User: Which surface of the plasmid stabilization protein ParE from Brevundimonas does this 94-residue minibinder cover?

Target: MKVRLSAQARTDLLGHIAWLDDRSPSAADRAEAAIYLAIDLLTLFPLSGSSCADSTRQFPVRFGRDGYVLRYQVMPDHLLVRRIFHSRQERD

Starting binder: MNSLKKFYESFEKLVESGNFTPEELLKFMREFEEYLEEIYKSGGPVSEEVMEEIKEIMLSFYFILMEFHGKDFPPEFYEEFKEIIKIMKKIQEQ

Structure prediction before any mutation:
């Protein structure tokens, strides 16, 4: 299954990685790796996330004391990552 | 696939105990990888029930790994999990 990130998800990712990189470049690298590992797992088992509104799903990415939530949608021929929220960020 | 069921039961006991070491988890991951290699090399059909059990084990590895990320777990856990994902992608493509 192919993976696509929405424009907003790419912006989300870059923002999270930049925030961490300013504090700890090694933590930024590990967070990015953890996010892509979760995405790879979802390409195998796309229905593993919890159902949300609008045919979207959520899948948690824990990373130390911080964490992220992938908001995604299963399309016929690809996995669309819609958003990447920080775990302490309000999510609708 | 009697060996997968015994593996899953042993893994379940380990997780429920809450008293496993990182080395014990890595050993289970490597044994699971070897089992998946055997499935892939056999080329035989994999039942939906076996695929569901594999999924449950992989999700368990993922959540345990994420719970301990950045603590005492060595980086080889991520490498091992990536290898497991790689093999599973090959199995699903058969």
């Amino acid at each position: 299954m192919k993976v696509r990130l929405s424009a907003q998800a790419r912006t989300d990712l870059l923002g999270h990685i930049a925030w961490l990189d300013d504090r700890s470049p090694s933590a930024a690298d590990r967070a990015e790796a953890a996010i892509y590992l979760a995405i790879d797992l979802l390409t195998l088992f796309p229905l593993s996330g919890s159902s949300c509104a609008d045919s979207t799903r959520q899948f948690p990415v824990r990373f130390g004391r911080d964490g992220y939530v992938l908001r995604y949608q299963v399309m016929p021929d690809h996995l669309l990552v819609r958003r990447i929220f920080h775990s302490r960020q309000e999510r609708d | 696939m009697n060996s997968l069921k015994k593996f899953y039961e042993s893994f379940e006991k380990l997780v429920e105990s809450g008293n496993f070491t990182p080395e014990e988890l890595l050993k289970f991951m490597r044994e699971f990888e070897e089992y998946l290699e055997e499935i892939y090399k056999s080329g035989g059909p994999v039942s939906e029930e076996v695929m569901e059990e594999i999924k449950e084990i992989m999700l368990s590895f993922y959540f345990i790994l994420m719970e301990f990320h950045g603590k005492d777990f060595p980086p080889e856990f991520y490498e091992e999990f990536k290898e497991i994902i790689k093999i599973m992608k090959k199995i699903q493509e058969q």

Advisor: It covers a largely hydrophobic patch formed by target Leu37, Leu41, Leu44, Phe45 and Phe59, bordered by Arg30, Asp40 and Arg62. The binder lays its third and fourth helices across it. All structures and binding effects here are predicted, not measured.

User: What happens with serine in place of Met58, valine in place of Tyr78, leucine in place of Ile85 and valine in place of Lys89 in the binder?

Advisor: Predicted affinity falls sharply. Met58, on helix 3, rests against target Leu41, Leu44 and Phe45, whereas serine only grazes Phe45. On helix 4, Leu85 keeps its predecessor's contacts, but the valines give up target Leu37 and a salt bridge to Asp40. Several losses probably add up.

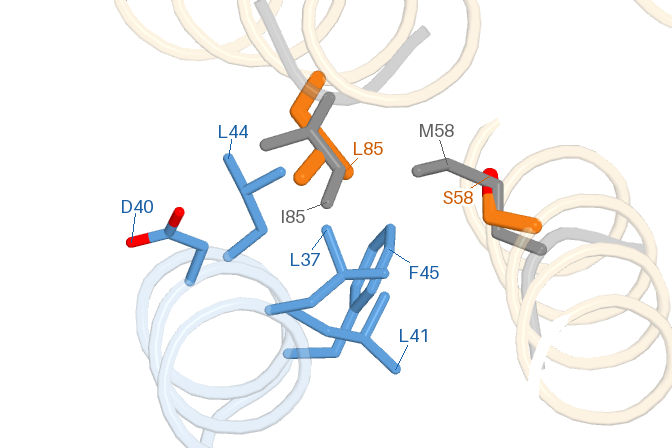
Leucine in place of Ile85 and serine in place of Met58, old side chains gray and new orange, with target Leu41, Leu44 and Phe45 in blue. These views use one predicted model apiece and draw its polar contacts as dashes; the text goes by what most predictions agree on, which may be fewer bonds.

User: And glutamate in place of Lys55?

Advisor: Predicted affinity falls steeply. Lys55, on helix 3, lies against target Phe45. With the charge reversed, the candidate has no reliable placement, so its contacts cannot be read.

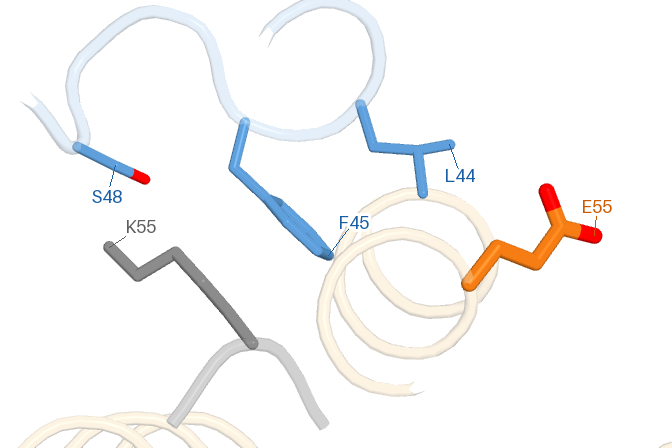
Glutamate in place of Lys55, overlaid on the earlier pose, near target Leu44, Phe45 and Ser48.

User: What about methionine in place of Ile54 and threonine in place of Gly70?

Advisor: The pair makes predicted affinity fall. Neither helix 3 position touches the target consistently, before or after, and binder Lys89 gains a hydrogen bond to target Thr43. The contacts do not explain the decline.

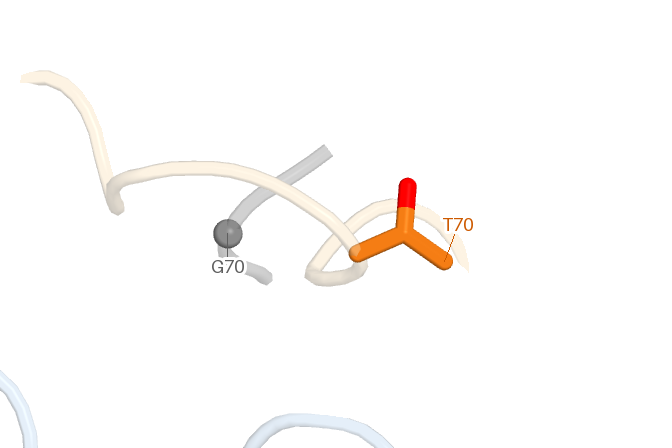
Threonine in place of Gly70, with no target residue close enough to show.

User: Suppose we combine glutamate in place of Lys55, isoleucine in place of both Tyr78 and Met88, and arginine in place of Lys89?

Advisor: There is a large fall in predicted affinity. The original residues meet target Phe45, Leu37, Leu44 and Asp40, while the candidate cannot be placed with confidence. Glutamate alone is already costly in this background, which obscures the other substitutions' effects.

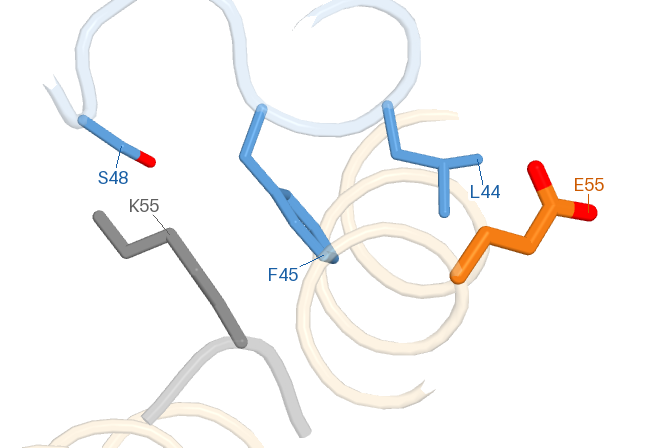
Glutamate in place of Lys55, superimposed on the earlier pose, with target Leu44, Phe45 and Ser48.

User: How about leucine in place of His69 and threonine in place of Gly70?

Advisor: Predicted affinity rises, making this candidate the current lead. Near the end of helix 3, Leu69 keeps histidine's contacts with target Arg30 and Phe63, adds Ala34, and hydrogen-bonds to Arg30 through its backbone. Thr70 reaches target Phe63 and Gly64. Binder Tyr62 also moves its hydrogen bond from the backbone of target Pro60 to that of Ala34. The helix seems to sit more snugly, though neither substitution can take sole credit.

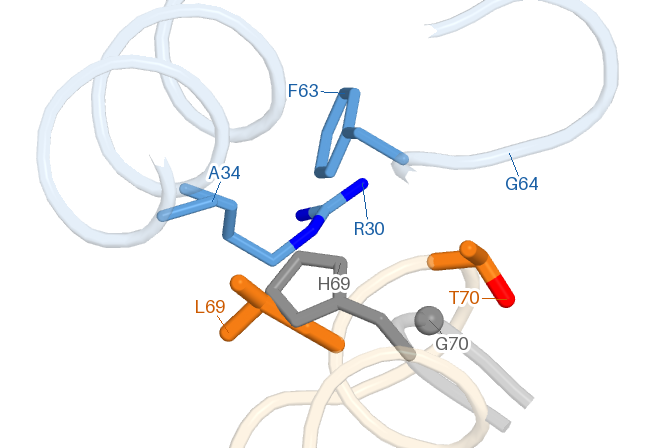
Leucine in place of His69 and threonine in place of Gly70, with target Arg30, Ala34, Phe63 and Gly64.

User: On that lead, what of histidine in place of Met66, isoleucine in place of Leu69, leucine in place of Phe73 and serine in place of Lys89?

Advisor: Predicted affinity falls. His66, on helix 3, gains a hydrogen bond to the backbone of target Arg62 but leaves Ala34. Ile69 loses leucine's contacts, perhaps because it branches closer to the backbone. Leu73, in the following loop, only brushes target Arg30, and Ser89 cannot keep the salt bridge.

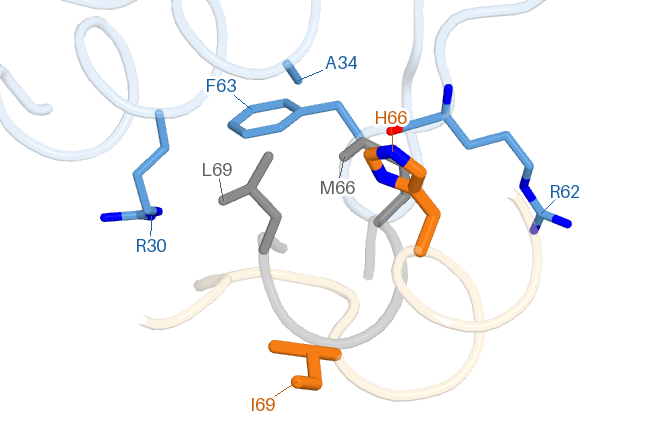
Histidine in place of Met66 and isoleucine in place of Leu69, with target Arg30, Ala34, Arg62 and Phe63.

User: What does glutamate in place of Lys55 do in the current lead?

Advisor: Again predicted affinity falls a long way. Lysine's contact with target Phe45 gives way to an uncertain binding arrangement, so Leu69 and Thr70 do not rescue this substitution.

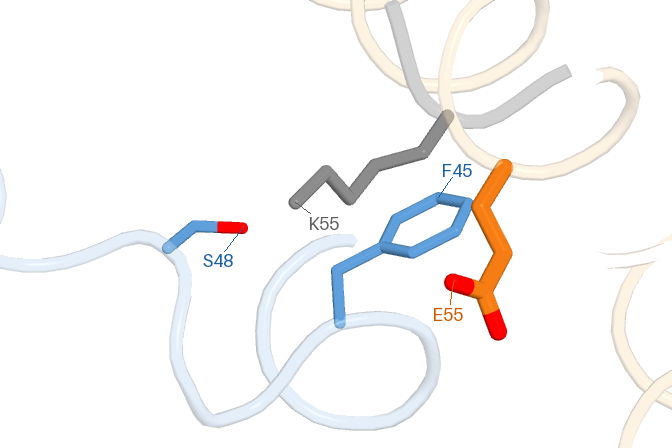
Glutamate in place of Lys55, beside target Phe45 and Ser48.

User: And alanine in place of Met51, phenylalanine in place of Met66, arginine in place of Thr70 and leucine in place of Lys89?

Advisor: Together they bring a steep fall in predicted affinity. Ala51 loses a faint contact with target Phe45, Phe66 trades target Ala34 for Leu37, and Arg70 scarcely reaches target Gly64. Binder Leu69 lets go of target Arg30, and the salt bridge to Asp40 disappears. Added bulk may unseat the end of helix 3.

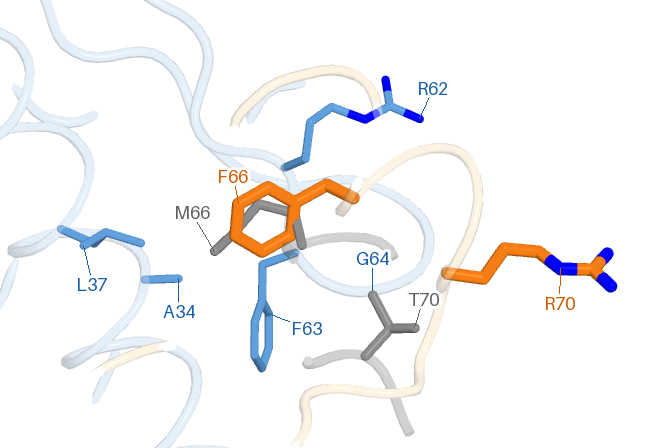
Phenylalanine in place of Met66 and arginine in place of Thr70, with target Ala34, Leu37, Arg62 and Gly64.

User: What about asparagine in place of Lys55, methionine in place of Leu69, glycine in place of Thr70 and leucine in place of Phe73?

Advisor: Predicted affinity falls heavily, and the binder sits differently. Asn55 leaves target Phe45 for Phe59 and a hydrogen bond to the Pro60 backbone. Binder positions 69, 70 and 73 all disengage, which plausibly removes an anchor around target Arg30.

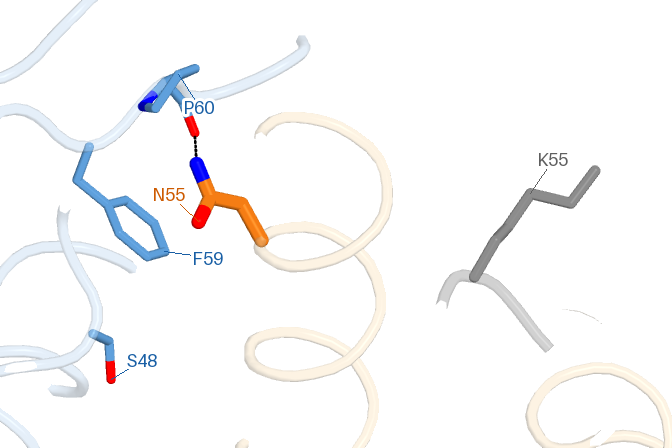
Asparagine in place of Lys55, with the old binder overlaid on the new pose, near target Ser48, Phe59 and Pro60.

User: How does the binder fare with tryptophan in place of Tyr62, phenylalanine in place of Leu69, alanine in place of Lys82 and lysine in place of Ile85?

Advisor: Its predicted affinity falls greatly, and no dependable complex emerges. Tyr62, on helix 3, normally nestles among target Leu37, Ala38, Leu41 and Phe59, where tryptophan may be too large. Lys85 also brings charge where isoleucine meets target Leu44. Neither effect can be separated from the other substitutions.

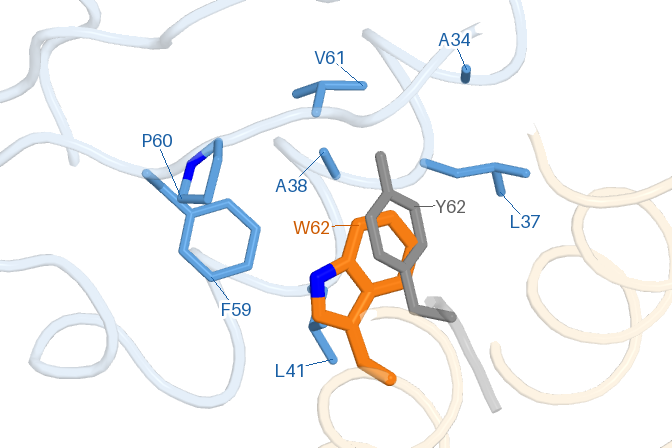
Tryptophan in place of Tyr62, with target Ala34, Leu37, Ala38, Leu41 and Phe59.

User: And glutamate in place of Asp72?

Advisor: Predicted affinity is essentially unchanged, and the current lead stays. This loop position goes from no consistent contact to a glancing one with target Arg30, so extending the same charge apparently adds little.

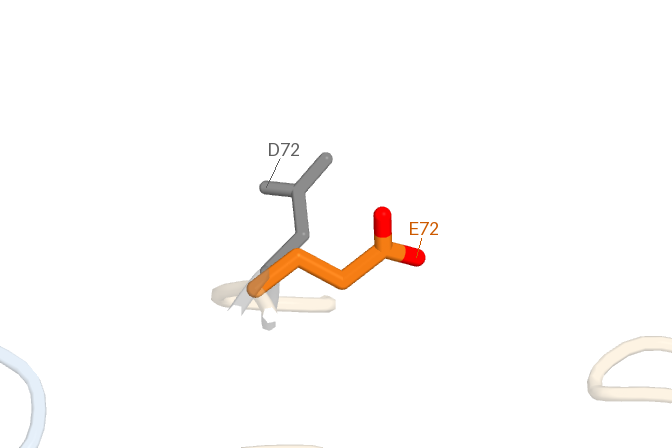
Glutamate in place of Asp72, with no target residue near enough to draw.

User: What does leucine in place of Lys55 do?

Advisor: It makes predicted affinity fall sharply. Leucine still lies against target Phe45, which gains binder Met88 as a partner but loses Met58. Binder Phe63 also leaves target Phe59, and binder Thr70 leaves target Gly64. Hydrophobic contact at position 55 seems insufficient when packing along the helix suffers.

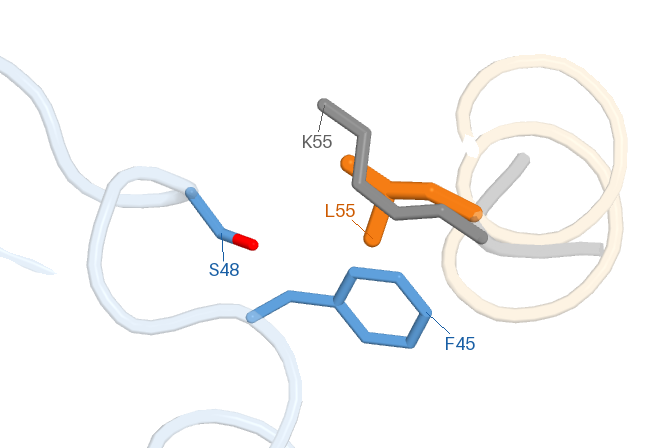
Leucine in place of Lys55, beside target Phe45 and Ser48.

User: What of methionine in place of Ile54, glutamate in place of Lys55, leucine in place of Met58 and aspartate in place of Thr70?

Advisor: Predicted affinity falls far below the current lead's. The replaced residues cover target Leu41, Phe45, Phe63 and Gly64, but the new arrangement is too uncertain to compare. Glutamate alone could account for a large fall in this background.

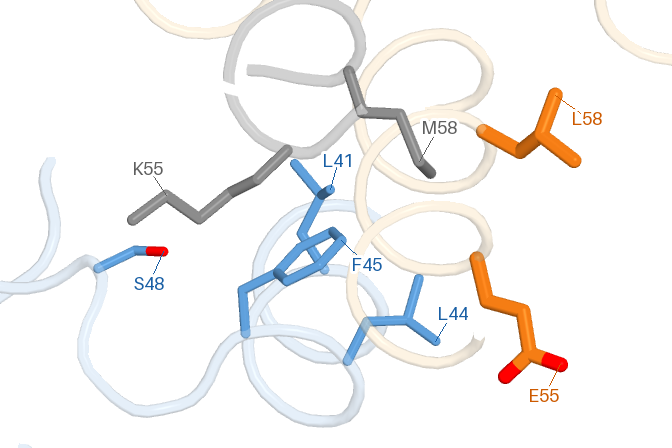
Leucine in place of Met58 and glutamate in place of Lys55, overlaid on the earlier pose, with target Leu41, Leu44, Phe45 and Ser48.

User: And just leucine in place of Lys89?

Advisor: Predicted affinity falls. Leucine preserves contact with target Leu44 but cannot pair with Asp40, and binder Thr70 slips off target Phe63. This edge of the patch appears to prefer a long side chain with a charged tip.

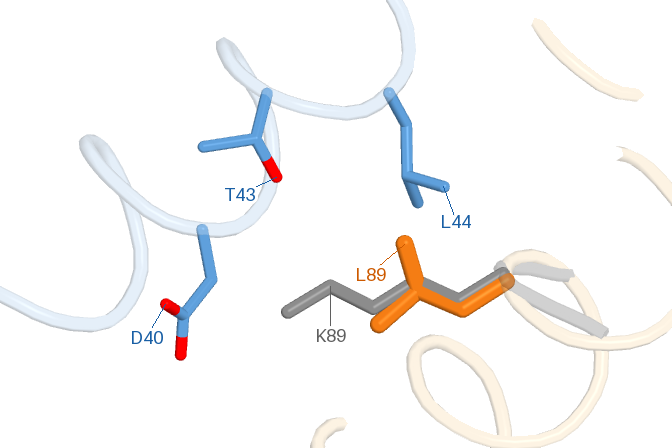
Leucine in place of Lys89, with target Asp40, Thr43 and Leu44.

User: What about lysine in place of Gly44, glutamate in place of Lys55, tyrosine in place of Lys71 and arginine in place of Lys89?

Advisor: Predicted affinity rises, and all four substitutions pass into the current lead. Glu55 keeps the contact with target Phe45 and hydrogen-bonds to Ser48. Arg89 stays on target Leu44 while exchanging the Asp40 salt bridge for a hydrogen bond to Thr43. Binder Lys44, in a loop, and Tyr71, ending helix 3, make no lasting contact. The new bonds may help, but no substitution is isolated, and the contacts do not explain why glutamate is tolerated here after its earlier losses.

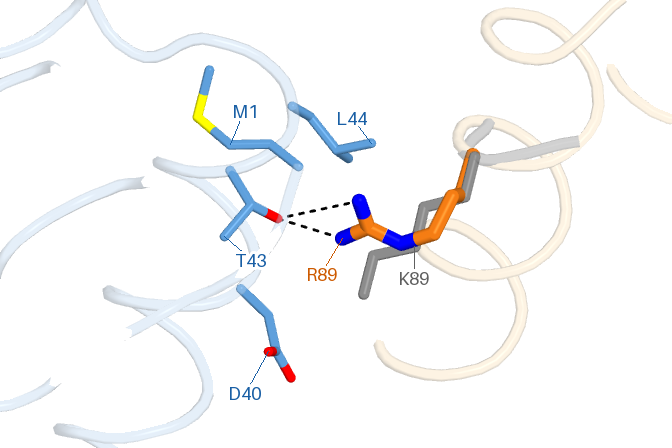
Arginine in place of Lys89, with target Met1, Asp40, Thr43 and Leu44.

User: From there, what does alanine in place of Met66 do?

Advisor: Predicted affinity rises, so alanine joins the current lead. Methionine presses against target Ala34 and Arg62, whereas alanine only skims target Arg62 and Phe63. Its neighbors gain, however: binder Leu69 reaches target Ala33, and target Arg30 picks up binder Phe73 and a hydrogen bond to the Thr70 backbone, though it loses a salt bridge with binder Asp72. A smaller side chain probably lets the helix settle closer, consistent with the falls in candidates carrying histidine or phenylalanine here.

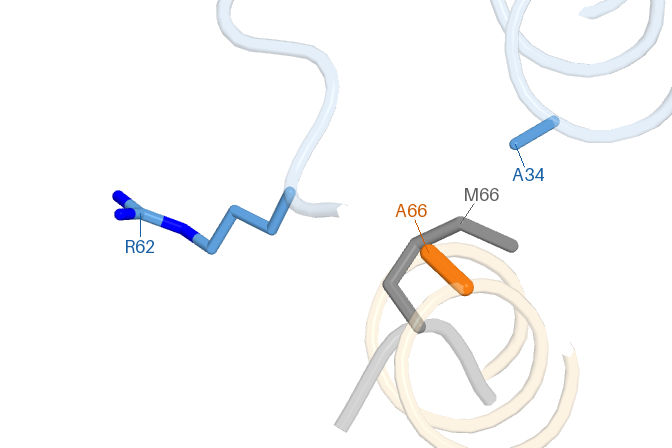
Alanine in place of Met66, with target Ala34 and Arg62.

User: And glutamate in place of Tyr62, leucine in place of Asp72, tyrosine in place of Phe81 and lysine in place of Ile85?

Advisor: The fall in predicted affinity is large, and the binder has no trustworthy placement. In the current lead, Tyr62 occupies the hydrophobic center, Phe81 meets target Leu37, and Ile85 meets target Leu44. Burying charges at positions 62 and 85 is a likely cost.

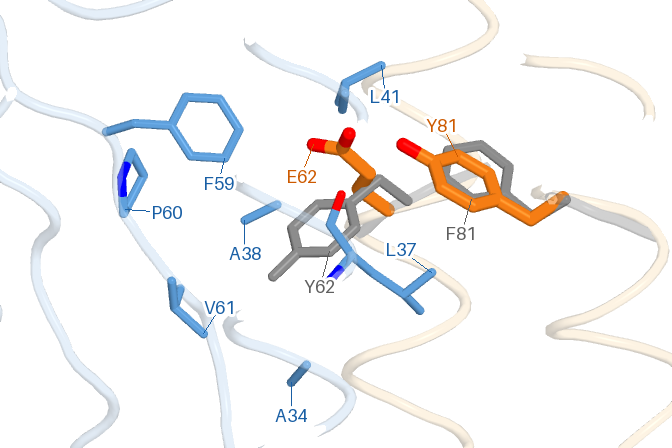
Glutamate in place of Tyr62 and tyrosine in place of Phe81, overlaid on the earlier pose, with target Leu37, Ala38, Leu41 and Phe59.

User: What if the binder has lysine in place of Arg30, alanine in place of Ser42, glutamine in place of Glu56 and aspartate in place of Thr70?

Advisor: Predicted affinity falls steeply. The first three positions, on helices 2 and 3, have no stable target contact either way. Asp70 loses threonine's hydrogen bonds to target Arg30 and Gly64. The binder shifts, with Leu69 leaving target Arg30 and Met51 leaving target Phe45. Aspartate is the likeliest cause, though it is not tested alone.

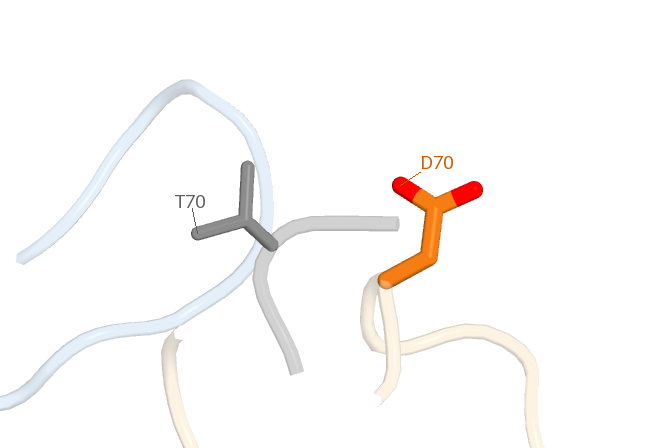
Aspartate in place of Thr70, with the old binder overlaid on the new pose and no target residue close enough to show.

User: How about phenylalanine in place of both Tyr62 and Tyr78, tryptophan in place of Phe81 and arginine in place of Met88?

Advisor: Predicted affinity falls by a wide margin. All four positions keep their packing partners, while Trp81 adds target Leu41 and Arg88 adds target Phe45. But Phe62 lacks the hydroxyl that bonds to target Ala34, and binder Met51, Met58 and Phe73 lose target Phe45, Leu41 and Arg30, respectively. Both the missing bond and the disturbed packing may matter.

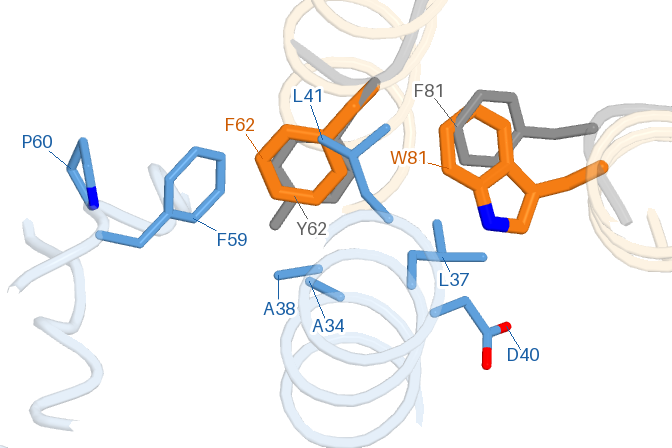
Phenylalanine in place of Tyr62 and tryptophan in place of Phe81, with target Ala34, Leu37, Leu41 and Phe59.

User: Which design is best overall?

Advisor: The lead carrying Lys44, Glu55, Ala66, Leu69, Thr70, Tyr71 and Arg89. Its predicted affinity is far above the starting binder's, and its interface is modelled with confidence.

Final binder: MNSLKKFYESFEKLVESGNFTPEELLKFMREFEEYLEEIYKSGKPVSEEVMEEIEEIMLSFYFILAEFLTYDFPPEFYEEFKEIIKIMRKIQEQ

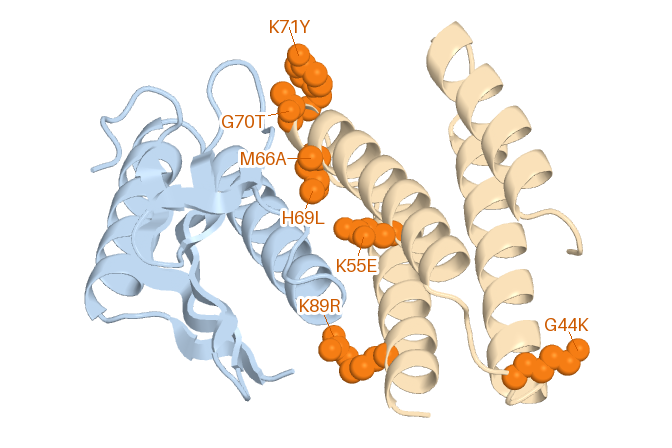
The whole final complex, with the target pale blue, the binder pale orange and side chains that differ from the start as orange spheres.

User: So what does this target want from a binder?

Advisor: The predictions favor a hydrophobic core with hydrogen bonds around it. At the center, binder Tyr62 offers a ring to target Leu37, Ala38, Leu41 and Phe59, and a hydroxyl to the Ala34 backbone. Binder Met51, Met58, Leu59 and Phe63 on helix 3, with Tyr78, Phe81, Ile85 and Met88 on helix 4, complete the nonpolar cover.

Toward target Arg30 and Gly64, they favor a small residue at binder position 66 alongside Leu69 and Thr70. Near target Asp40 and Thr43, they favor a long, positively charged residue at 89. Position 55 depends on context: lysine outperforms both single substitutions tried, and glutamate is favored only in the combination where it reaches target Ser48.

The predictions argue against leucine at 55 or 89. Less directly, since these substitutions come in groups, they also discourage charge at 62 or 85, bulk at 66, shortening Met58, and replacing Tyr62, Leu69 or Thr70.